Designing an antibody Fv against a bacterial effector-binding domain

The target is a bacterial transcription activator effector binding domain-containing protein from Lactobacillales.

Target sequence: MNEQRFTMMNLASREMVGNIQDIIEIVSTVELNNYGEGRFQNGPTMVEFKPTEIENEEQTFKVYLPINEEVSGEGNDGVNWKWIPELDIKKVLRSRVPFDEGIETKLEEMKSYLQENSIPYEDRLILLFSKIYEEYWVDLVIPYV

Starting Fv, numbered sequentially along each chain: VH: EVKLEESGGGLVQPGGSMKLSCAASGFTLEINLFDWVRQSPEKGLEWVAEISKNPDETAIHYAESVKGRFTVSRDDSKSSVYLQMNSLRAEDTGIYYCSGFGLNYWGQGTLVTVSA VL: QVVLTQSPGIMSASPGEKVTITCSASSSVDEMYWFQQKPGTSPKLWIYSTSKLASGVPARFRGSGSGTSYSLTISRMEAEDAATYYCQQDDSDLYTFGGGTKLEIK

Co-folded model of the target and the binder:
């Protein structure tokens, strides 16, 4: 668990609606669809949402794909991608966990650290998904103030 | 007990040099984002410099008023950050604070007086 | 870079009076931060993201504003509120502070 600056470059972004409990299926689907469009990722898939809404049956997410070529907004697949040259958040708390060990436990640990130290933070969670061998590892990123 | 502790202030002549230190202790996590902020009666609070790490590289920023004269550096093995101040001017006089986790934690400050 | 101008520079208020301190930005900023500093101590984050109170800050404090015009309001002055208040913005990695407002108790 570290505090740091969080900067990601050259992102194709879209909004989605779904259940966050299906996050791995969401990530896998987005990655397969992007590959099917002939585009290659240059970094981890990211998902952003409000952790206070995690118990809702449906949530709005932002999904980001790092791609080293600009993606224009309209497509024949019905997906409207927004190009973000830079996502830059100066102050974050970041931690990494194997997906199978539970994101919720790590999230509560991170929130407890900020609360115990009286550090205000946003209702905003960014997850970065990396597949190492056959396992997902997830970075949790919480912007703090 | 968590704290940031500045040291190295004192009296210095115009054109002189001085190095400030800030040591972090008692924190469960190592601080990545450090800032230097100074305070004088004439100007109040003035941000001076910032140092942090993105995953594999150091990011450093300076206020325009000190750019080219001040250098910020860090030694993570000592949980410390430093401010090397060169070509000091009378307007650099003030209390220098170290801050961590952005501006959420502040040390007690160290006084720098630049006077003939 | 963004210049923050606070008004007034110094003011006094009696217990129970409403206090308003203003902060003007030379160009539009997304949000404003406020710090409280008492003599002999380091500044403390008081209000963040324009209107949110830091931990332990009394509910009589309020932050408001947008664009180039921001304010800190105390609904009823208490003796413990006597301090210097600084506005602060962090746009584009270049932090700037206002000149400060010294608030005294009558």
């Amino acid at each position: 668990m570290n505090e740091q600056r969080f900067t990601m470059m050259n992102l194709a972004s879209r909004e989605m609606v779904g259940n966050i409990q299906d996050i791995i299926e969401i990530v896998s689907t987005v990655e397969l669809n992007n590959y099917g469009e002939g585009r290659f990722q240059n970094g981890p898939t990211m998902v952003e949402f409000k952790p206070t809404e995690i118990e809702n049956e449906e949530q709005t997410f932002k999904v980001y794909l790092p791609i080293n070529e600009e993606v224009s907004g309209e497509g024949n697949d019905g997906v409207n991608w927004k190009w973000i040259p830079e996502l830059d958040i100066k102050k974050v708390l970041r931690s990494r966990v194997p997906f199978d060990e539970g994101i919720e436990t790590k999230l509560e640990e991170m929130k407890s650290y900020l609360q115990e130290n009286s550090i205000p933070y946003e209702d905003r969670l960014i997850l970065l998904f990396s597949k190492i061998y056959e396992e997902y590892w997830v970075d949790l990123v919480i912007p703090y103030v | 007990e968590v704290k940031l502790e500045e040291s190295g202030g004192g009296l210095v002549q115009p054109g002189g040099s001085m190095k400030l230190s800030c040591a972090a202790s008692g924190f469960t996590l190592e601080i990545n984002l450090f800032d230097w902020v100074r305070q004088s009666p004439e100007k109040g609070l003035e941000w001076v410099a910032e140092i942090s790490k993105n995953p594999d590289e150091t990011a450093i920023h300076y206020a325009e008023s000190v750019k080219g004269r001040f250098t910020v550096s860090r030694d993570d093995s000592k949980s410390s950050v430093y401010l090397q101040m060169n070509s000091l001017r009378a307007e650099d006089t003030g209390i220098y604070y170290c801050s961590g986790f952005g501006l959420n934690y502040w040390g007690q400050g160290t006084l720098v007086t630049v006077s003939a | 870079q963004v210049v923050l101008t606070q008004s007034p520079g110094i003011m006094s208020a009696s217990p129970g009076e409403k206090v308003t301190i203003t902060c003007s930005a030379s160009s539009s900023v997304d949000e404003m931060y406020w710090f409280q500093q008492k003599p002999g101590t380091s500044p403390k984050l008081w209000i963040y993201s324009t209107s949110k109170l830091a931990s332990g800050v009394p509910a009589r404090f309020r932050g408001s504003g947008s664009g180039t015009s921001y304010s800190l309001t105390i609904s009823r002055m208490e003796a413990e509120d006597a301090a210097t208040y600084y506005c602060q913005q962090d746009d584009s990695d270049l932090y700037t502070f206002g000149g400060g407002t010294k608030l005294e108790i009558k």

All structures and binding outcomes here are computed predictions, and none has been measured.

The first candidate combines heavy-chain p.Tyr105Trp with light-chain p.Tyr95Leu, and binding to the target probably improves. In CDR-H3, tryptophan keeps tyrosine's contacts with target Asn117 and Ile119, including a hydrogen bond to the Asn117 backbone, but loses the bond to its side chain. In CDR-L3, leucine only grazes target Lys90, against which tyrosine rested. The broader indole may cover Ile119 better, although neither edit is tested alone. This candidate becomes the current lead.

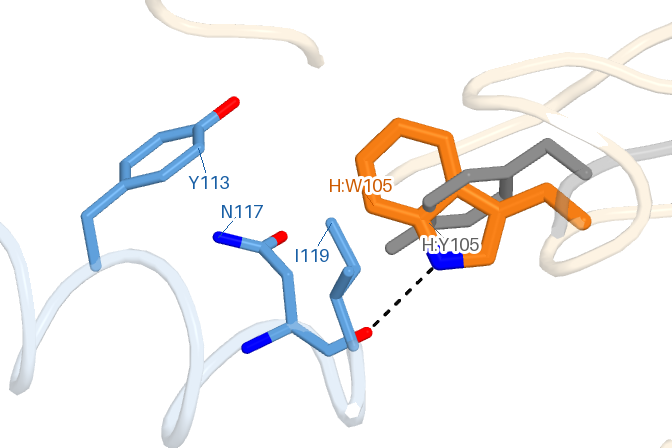
Heavy-chain p.Tyr105Trp beside target Tyr113, Asn117 and Ile119, with the old side chain gray, the new one orange and target residues blue. Throughout, dashed lines are the polar contacts of just the one model drawn; only those that persist from model to model count as bonds in the text.

Next come heavy-chain p.Asn32Ser and p.Phe101Met, which our model suggests enhance recognition of the target. Ser32 in CDR-H1 keeps the backbone hydrogen bond to target Glu3. Met101 in CDR-H3 still lies against target Glu3, Ile119 and Tyr144, but gives up Tyr113. Nearby, heavy-chain Leu29 reaches target Asn2, and heavy-chain Glu30 gains a backbone-to-backbone hydrogen bond with Glu3. A smaller residue and a more flexible one may together let CDR-H1 settle against the target's first strand. Both edits join the current lead.

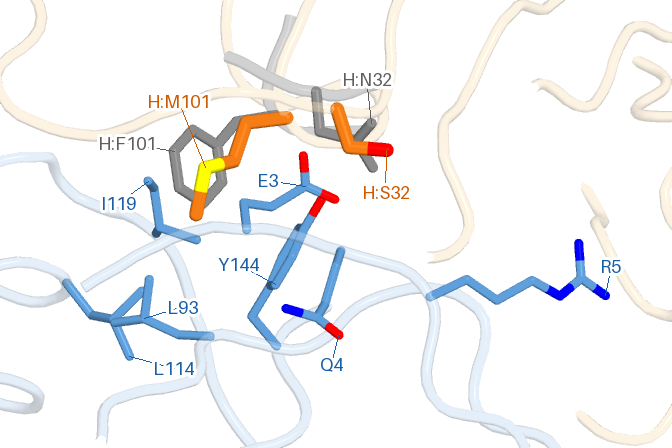
Heavy-chain p.Phe101Met and p.Asn32Ser among target residues including Glu3, Ile119 and Tyr144.

Binding after heavy-chain p.Leu29Tyr and p.Asn104Phe is predicted to be far worse than that of the current lead. Leu29 nestles against target Met1, Asn2 and Tyr113, while Asn104 touches Ile119 and hydrogen-bonds to the Val145 backbone. The variant cannot be placed reliably, so its contacts are unknown. Tyrosine may crowd the leucine's site, and the phenylalanine side chain cannot replace an amide's hydrogen bonding.

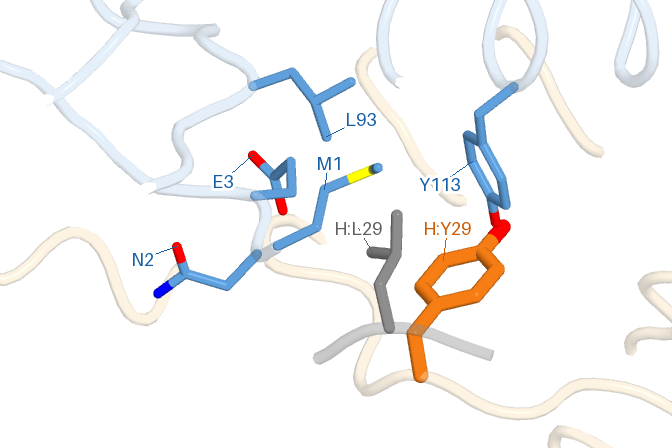
Heavy-chain p.Leu29Tyr, laid onto the earlier design's pose, near target Met1, Asn2 and Tyr113.

The binder bearing heavy-chain p.Glu30His and light-chain p.Leu95Tyr is expected to hold the target about as well as the current lead. His30 makes the same backbone bond with target Glu3 as glutamate does, and the restored Tyr95 only skims target Lys90 and Lys91. Heavy-chain Ser32 gains a backbone-to-backbone bond with Glu3, while light-chain Asp93 comes close to the like-charged target Asp88. Both edited positions seem tolerant, which points to Trp105 as the likelier source of the first gain. Neither edit is kept.

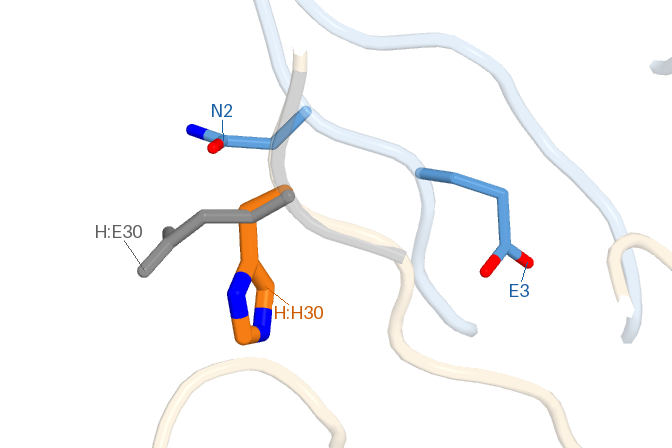
Heavy-chain p.Glu30His beside target Asn2 and Glu3.

With heavy-chain p.Thr28Pro and p.Ser32Thr, the modelled complex binds less tightly than the current lead. Pro28 presses against target Tyr113, a helix residue that threonine only brushes, and Thr32 adds hydrogen bonding to target Glu3. These added contacts do not explain the loss. Proline's ring and threonine's branch both restrict the backbone and might strain CDR-H1. The edits are dropped.

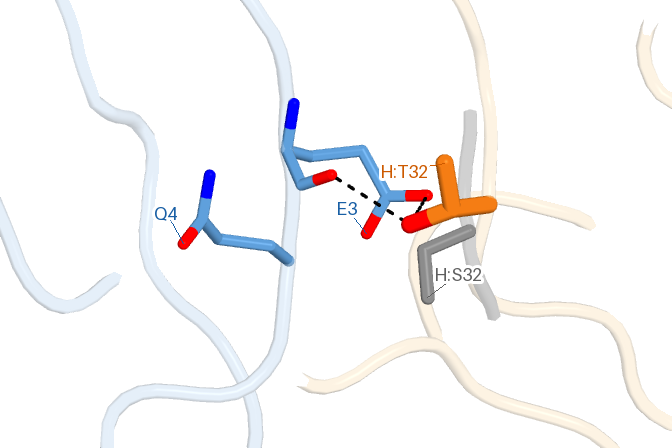
Heavy-chain p.Ser32Thr beside target Glu3 and Gln4.

For heavy-chain p.Glu50Asp with light-chain p.Tyr48Val, predicted binding falls far below that of the current lead. Glu50 in CDR-H2 forms a salt bridge with target Lys90, and the framework residue Tyr48 lies against target Pro120 and Val145. No dependable pose emerges for the variant. Aspartate keeps the charge but may be too short for the bridge, and valine lacks the flat aromatic face that suits a proline ring.

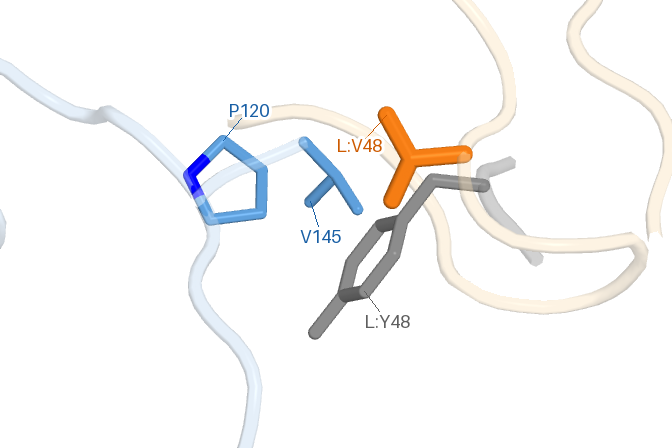
Light-chain p.Tyr48Val near target Pro120 and Val145.

For the variant with light-chain p.Tyr33Pro and p.Tyr48Arg, binding probably deteriorates sharply. In the current lead, Tyr33 of CDR-L1 joins Tyr48 around target Val145, and here the variant's position on the target is uncertain. Proline removes a ring that covers this valine and may distort the loop, while arginine brings charge to a largely nonpolar patch. Either could account for the result.

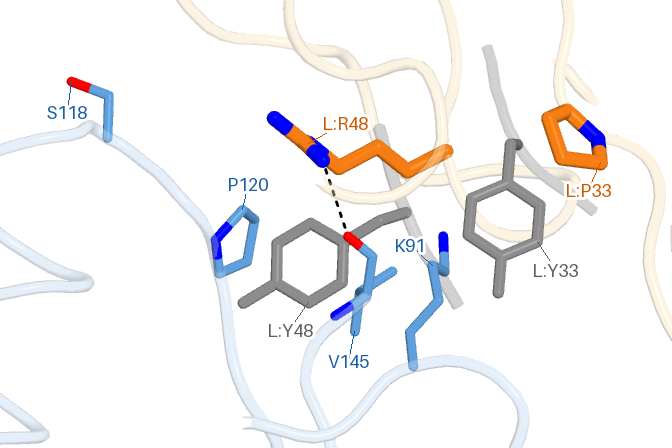
Light-chain p.Tyr48Arg and p.Tyr33Pro near target Lys91, Ser118, Pro120 and Val145.

Our model suggests that heavy-chain p.Thr28Met with light-chain p.Tyr33Leu severely hinders recognition. Thr28 has only a glancing contact with target Tyr113, whereas Tyr33 sits firmly against target Val145. There is no trustworthy structure of the new complex. Leucine is nonpolar, so if position 33 is responsible, hydrophobicity alone is not enough there and shape may matter. Met28 could also contribute.

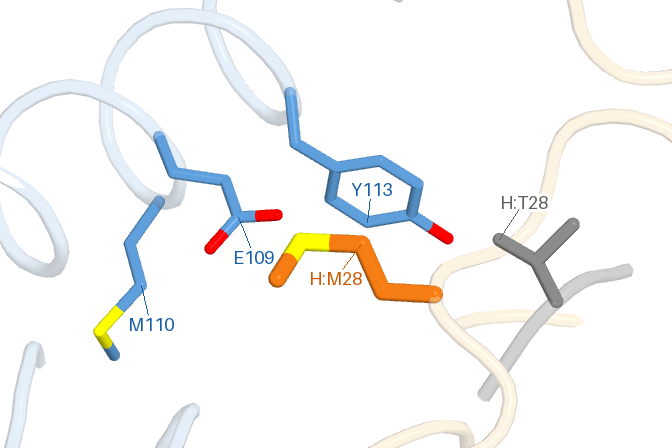
Heavy-chain p.Thr28Met near target Glu109, Met110 and Tyr113.

After heavy-chain p.Ile31Met and light-chain p.Leu95Phe, computed binding is much worse than that of the current lead. Ile31 and Leu95 lie at the fringes of target Glu3 and Lys90, respectively, and the variant has no well-defined pose, so contacts offer little explanation. Since position 95 accepts tyrosine, suspicion falls more on Met31, perhaps because isoleucine helps to shape CDR-H1.

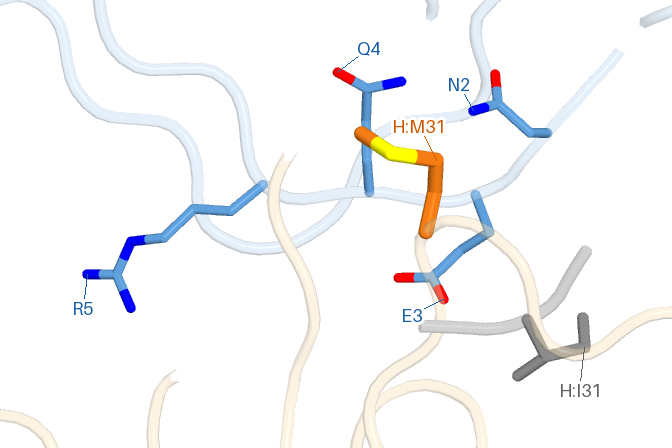
Heavy-chain p.Ile31Met, laid onto the earlier design's pose, near target Asn2, Glu3, Gln4 and Arg5.

The binder carrying heavy-chain p.Thr28Val and light-chain p.Tyr33Trp is predicted to grip the target less well than the current lead. Val28 makes fuller contact with target Tyr113 than threonine does, and Trp33 still meets target Val145. The contacts leave the decline unexplained. It is milder than with proline or leucine at 33, which is consistent with a preference for an aromatic ring, although the accompanying edits differ.

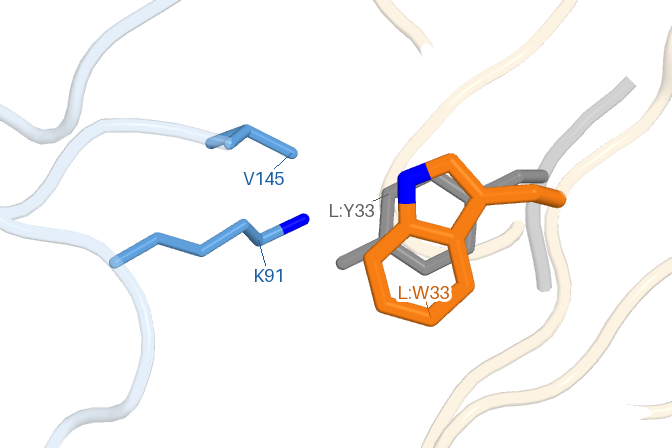
Light-chain p.Tyr33Trp beside target Lys91 and Val145.

With heavy-chain p.Leu29Met and p.Ser32Thr, the complex is modelled as far weaker than that of the current lead. The binder shifts on the target. Met29 has no consistent contact where leucine met Met1, Asn2 and Tyr113, and Thr32 loses serine's bond to Glu3, merely skirting that residue and Tyr113. Heavy-chain Ile31 now touches Met1 and Asn2 and replaces heavy-chain Glu30 in bonding to the Glu3 backbone. Target Lys90 loses both its contact with heavy-chain Leu33 and its salt bridge to heavy-chain Glu50. Thr32 appeared earlier without such a shift, so Leu29 may help hold the loop in register.

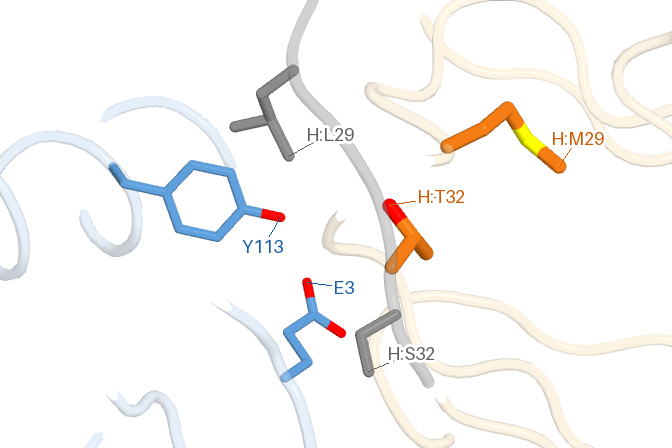
Heavy-chain p.Leu29Met and p.Ser32Thr near target Glu3 and Tyr113, with the old binder laid onto the new pose.

Heavy-chain p.Lys53Trp and p.Asn54Ile together bring a steep drop in predicted binding relative to the current lead. In CDR-H2, Lys53 lightly touches target Gln4 and Arg5, and Asn54 rests against Arg5. The variant's binding mode is unresolved. Large nonpolar side chains plausibly suit this polar stretch of the target poorly, and they could also reshape the loop.

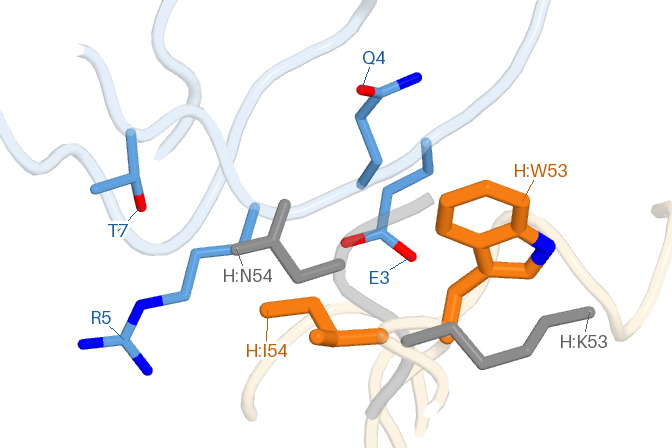
Heavy-chain p.Lys53Trp and p.Asn54Ile, laid onto the earlier design's pose, near target Glu3, Gln4, Arg5 and Thr7.

For the variant with heavy-chain p.Gly102Arg and light-chain p.Ser55Gly, binding is probably much weaker. Gly102 in CDR-H3 hydrogen-bonds through its backbone to target Tyr144, while Ser55 in CDR-L2 hardly reaches target Ser118. No convincing complex is obtained. Glycine allows a close approach that a side chain could block, and arginine would add positive charge near target Lys90 and Lys91, making it the likelier cause.

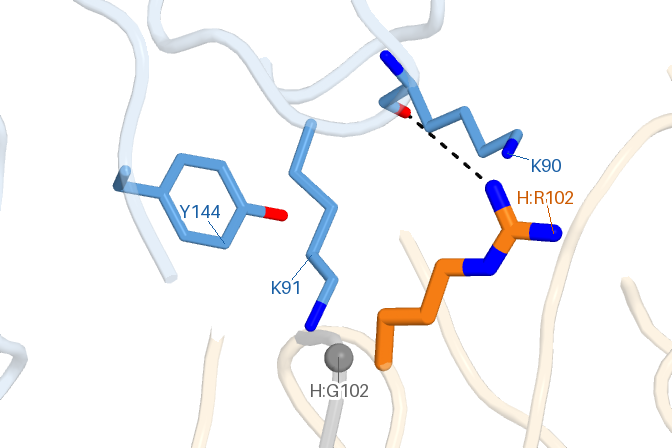
Heavy-chain p.Gly102Arg near target Lys90, Lys91 and Tyr144.

Our model suggests that heavy-chain p.Leu33Val with light-chain p.Asp90Met greatly impairs recognition. Leu33 bonds through its backbone to target Glu3 and lies along target Lys90 and Lys91, while Asp90 in CDR-L3 forms a salt bridge with Lys91. The variant cannot be positioned with any certainty. Valine may fall short of the lysines' aliphatic stems, and methionine removes a complementary charge, so both edits could weaken the same site.

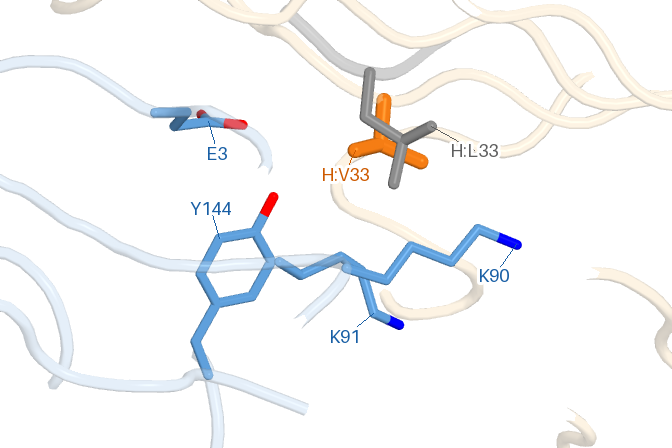
Heavy-chain p.Leu33Val near target Glu3, Lys90, Lys91 and Tyr144.

Binding after heavy-chain p.Leu29Phe and p.Gly102Ser is expected to be far poorer than that of the current lead. The edits replace the leucine beside target Met1, Asn2 and Tyr113 and the glycine bonded to target Tyr144, and they leave no reliable pose. Phenylalanine may fit leucine's site badly, and even serine may be too large at 102, but the two effects cannot be separated.

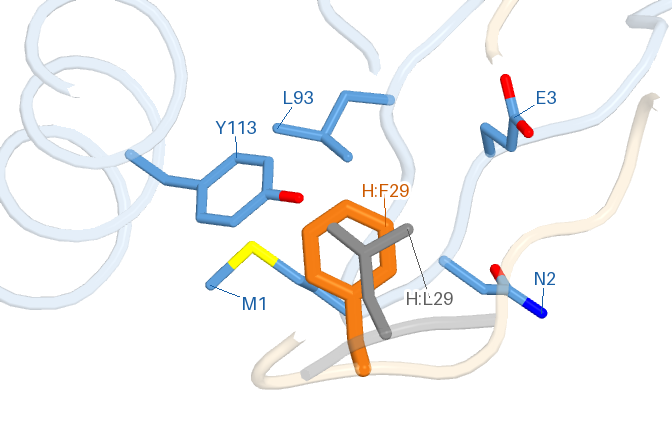
Heavy-chain p.Leu29Phe near target Met1, Asn2 and Tyr113.

The binder bearing heavy-chain p.Glu30His and light-chain p.Ser49Tyr is predicted to hold the target better than the current lead. His30 preserves the backbone bond with target Glu3, although heavy-chain Leu29 loses touch with Asn2. In CDR-L2, Ser49 scarcely reaches target Val145, whereas Tyr49 lies against both Val145 and Glu122 and hydrogen-bonds to the latter. Tyrosine suits this spot by pairing a nonpolar ring with a hydroxyl. Because His30 appeared earlier in a neutral pair, Tyr49 is the likelier source of the gain. Both edits are kept.

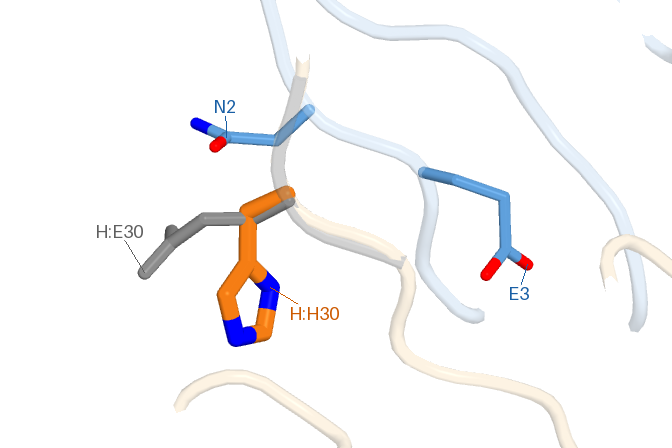
Heavy-chain p.Glu30His next to target Asn2 and Glu3.

This candidate is the best overall, with a confidently modelled interface and predicted binding far better than at the start. It carries heavy-chain p.Glu30His, p.Asn32Ser, p.Phe101Met and p.Tyr105Trp, and light-chain p.Ser49Tyr and p.Tyr95Leu.

Final sequence: VH: EVKLEESGGGLVQPGGSMKLSCAASGFTLHISLFDWVRQSPEKGLEWVAEISKNPDETAIHYAESVKGRFTVSRDDSKSSVYLQMNSLRAEDTGIYYCSGMGLNWWGQGTLVTVSA VL: QVVLTQSPGIMSASPGEKVTITCSASSSVDEMYWFQQKPGTSPKLWIYYTSKLASGVPARFRGSGSGTSYSLTISRMEAEDAATYYCQQDDSDLLTFGGGTKLEIK

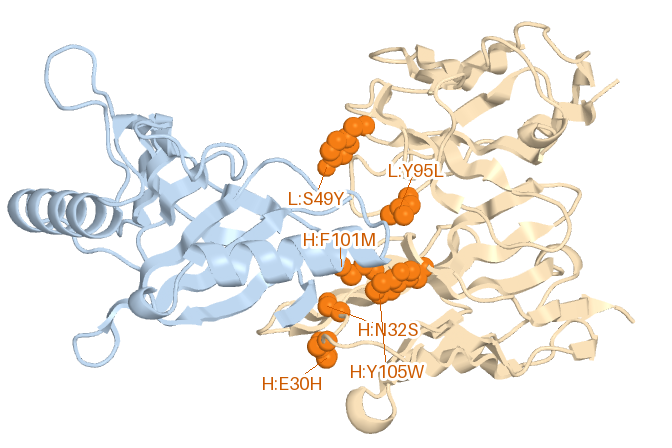
The whole final complex, with the target pale blue, the binder pale orange and side chains that differ from the start as orange spheres.

Although paired edits leave individual contributions uncertain, the predictions favor a CDR-H1 that bonds through its backbone to target Glu3, with leucine at heavy-chain 29 and 33 and a small serine at 32. Around target Ile119 and Tyr144, they favor flexible heavy-chain Met101, glycine at 102, an amide at 104 that can bond to the Val145 backbone, and a broad tryptophan at 105. Target Pro120, Val145 and Glu122 are best met by tyrosines at light-chain 33, 48 and 49. Target Lys90, Lys91 and Arg5 pair with the acidic heavy-chain Glu50, light-chain Asp90 and light-chain Asp93, respectively.

Heavy-chain 30 and light-chain 95 appear to allow some variety. The predictions argue against replacing heavy-chain Leu29 or Gly102, removing the light-chain tyrosine rings, shortening or neutralizing the lysines' acidic partners, and placing bulky nonpolar residues beside target Arg5. Extra contact from heavy-chain 28 or 32 brings no predicted benefit in the pairs tried.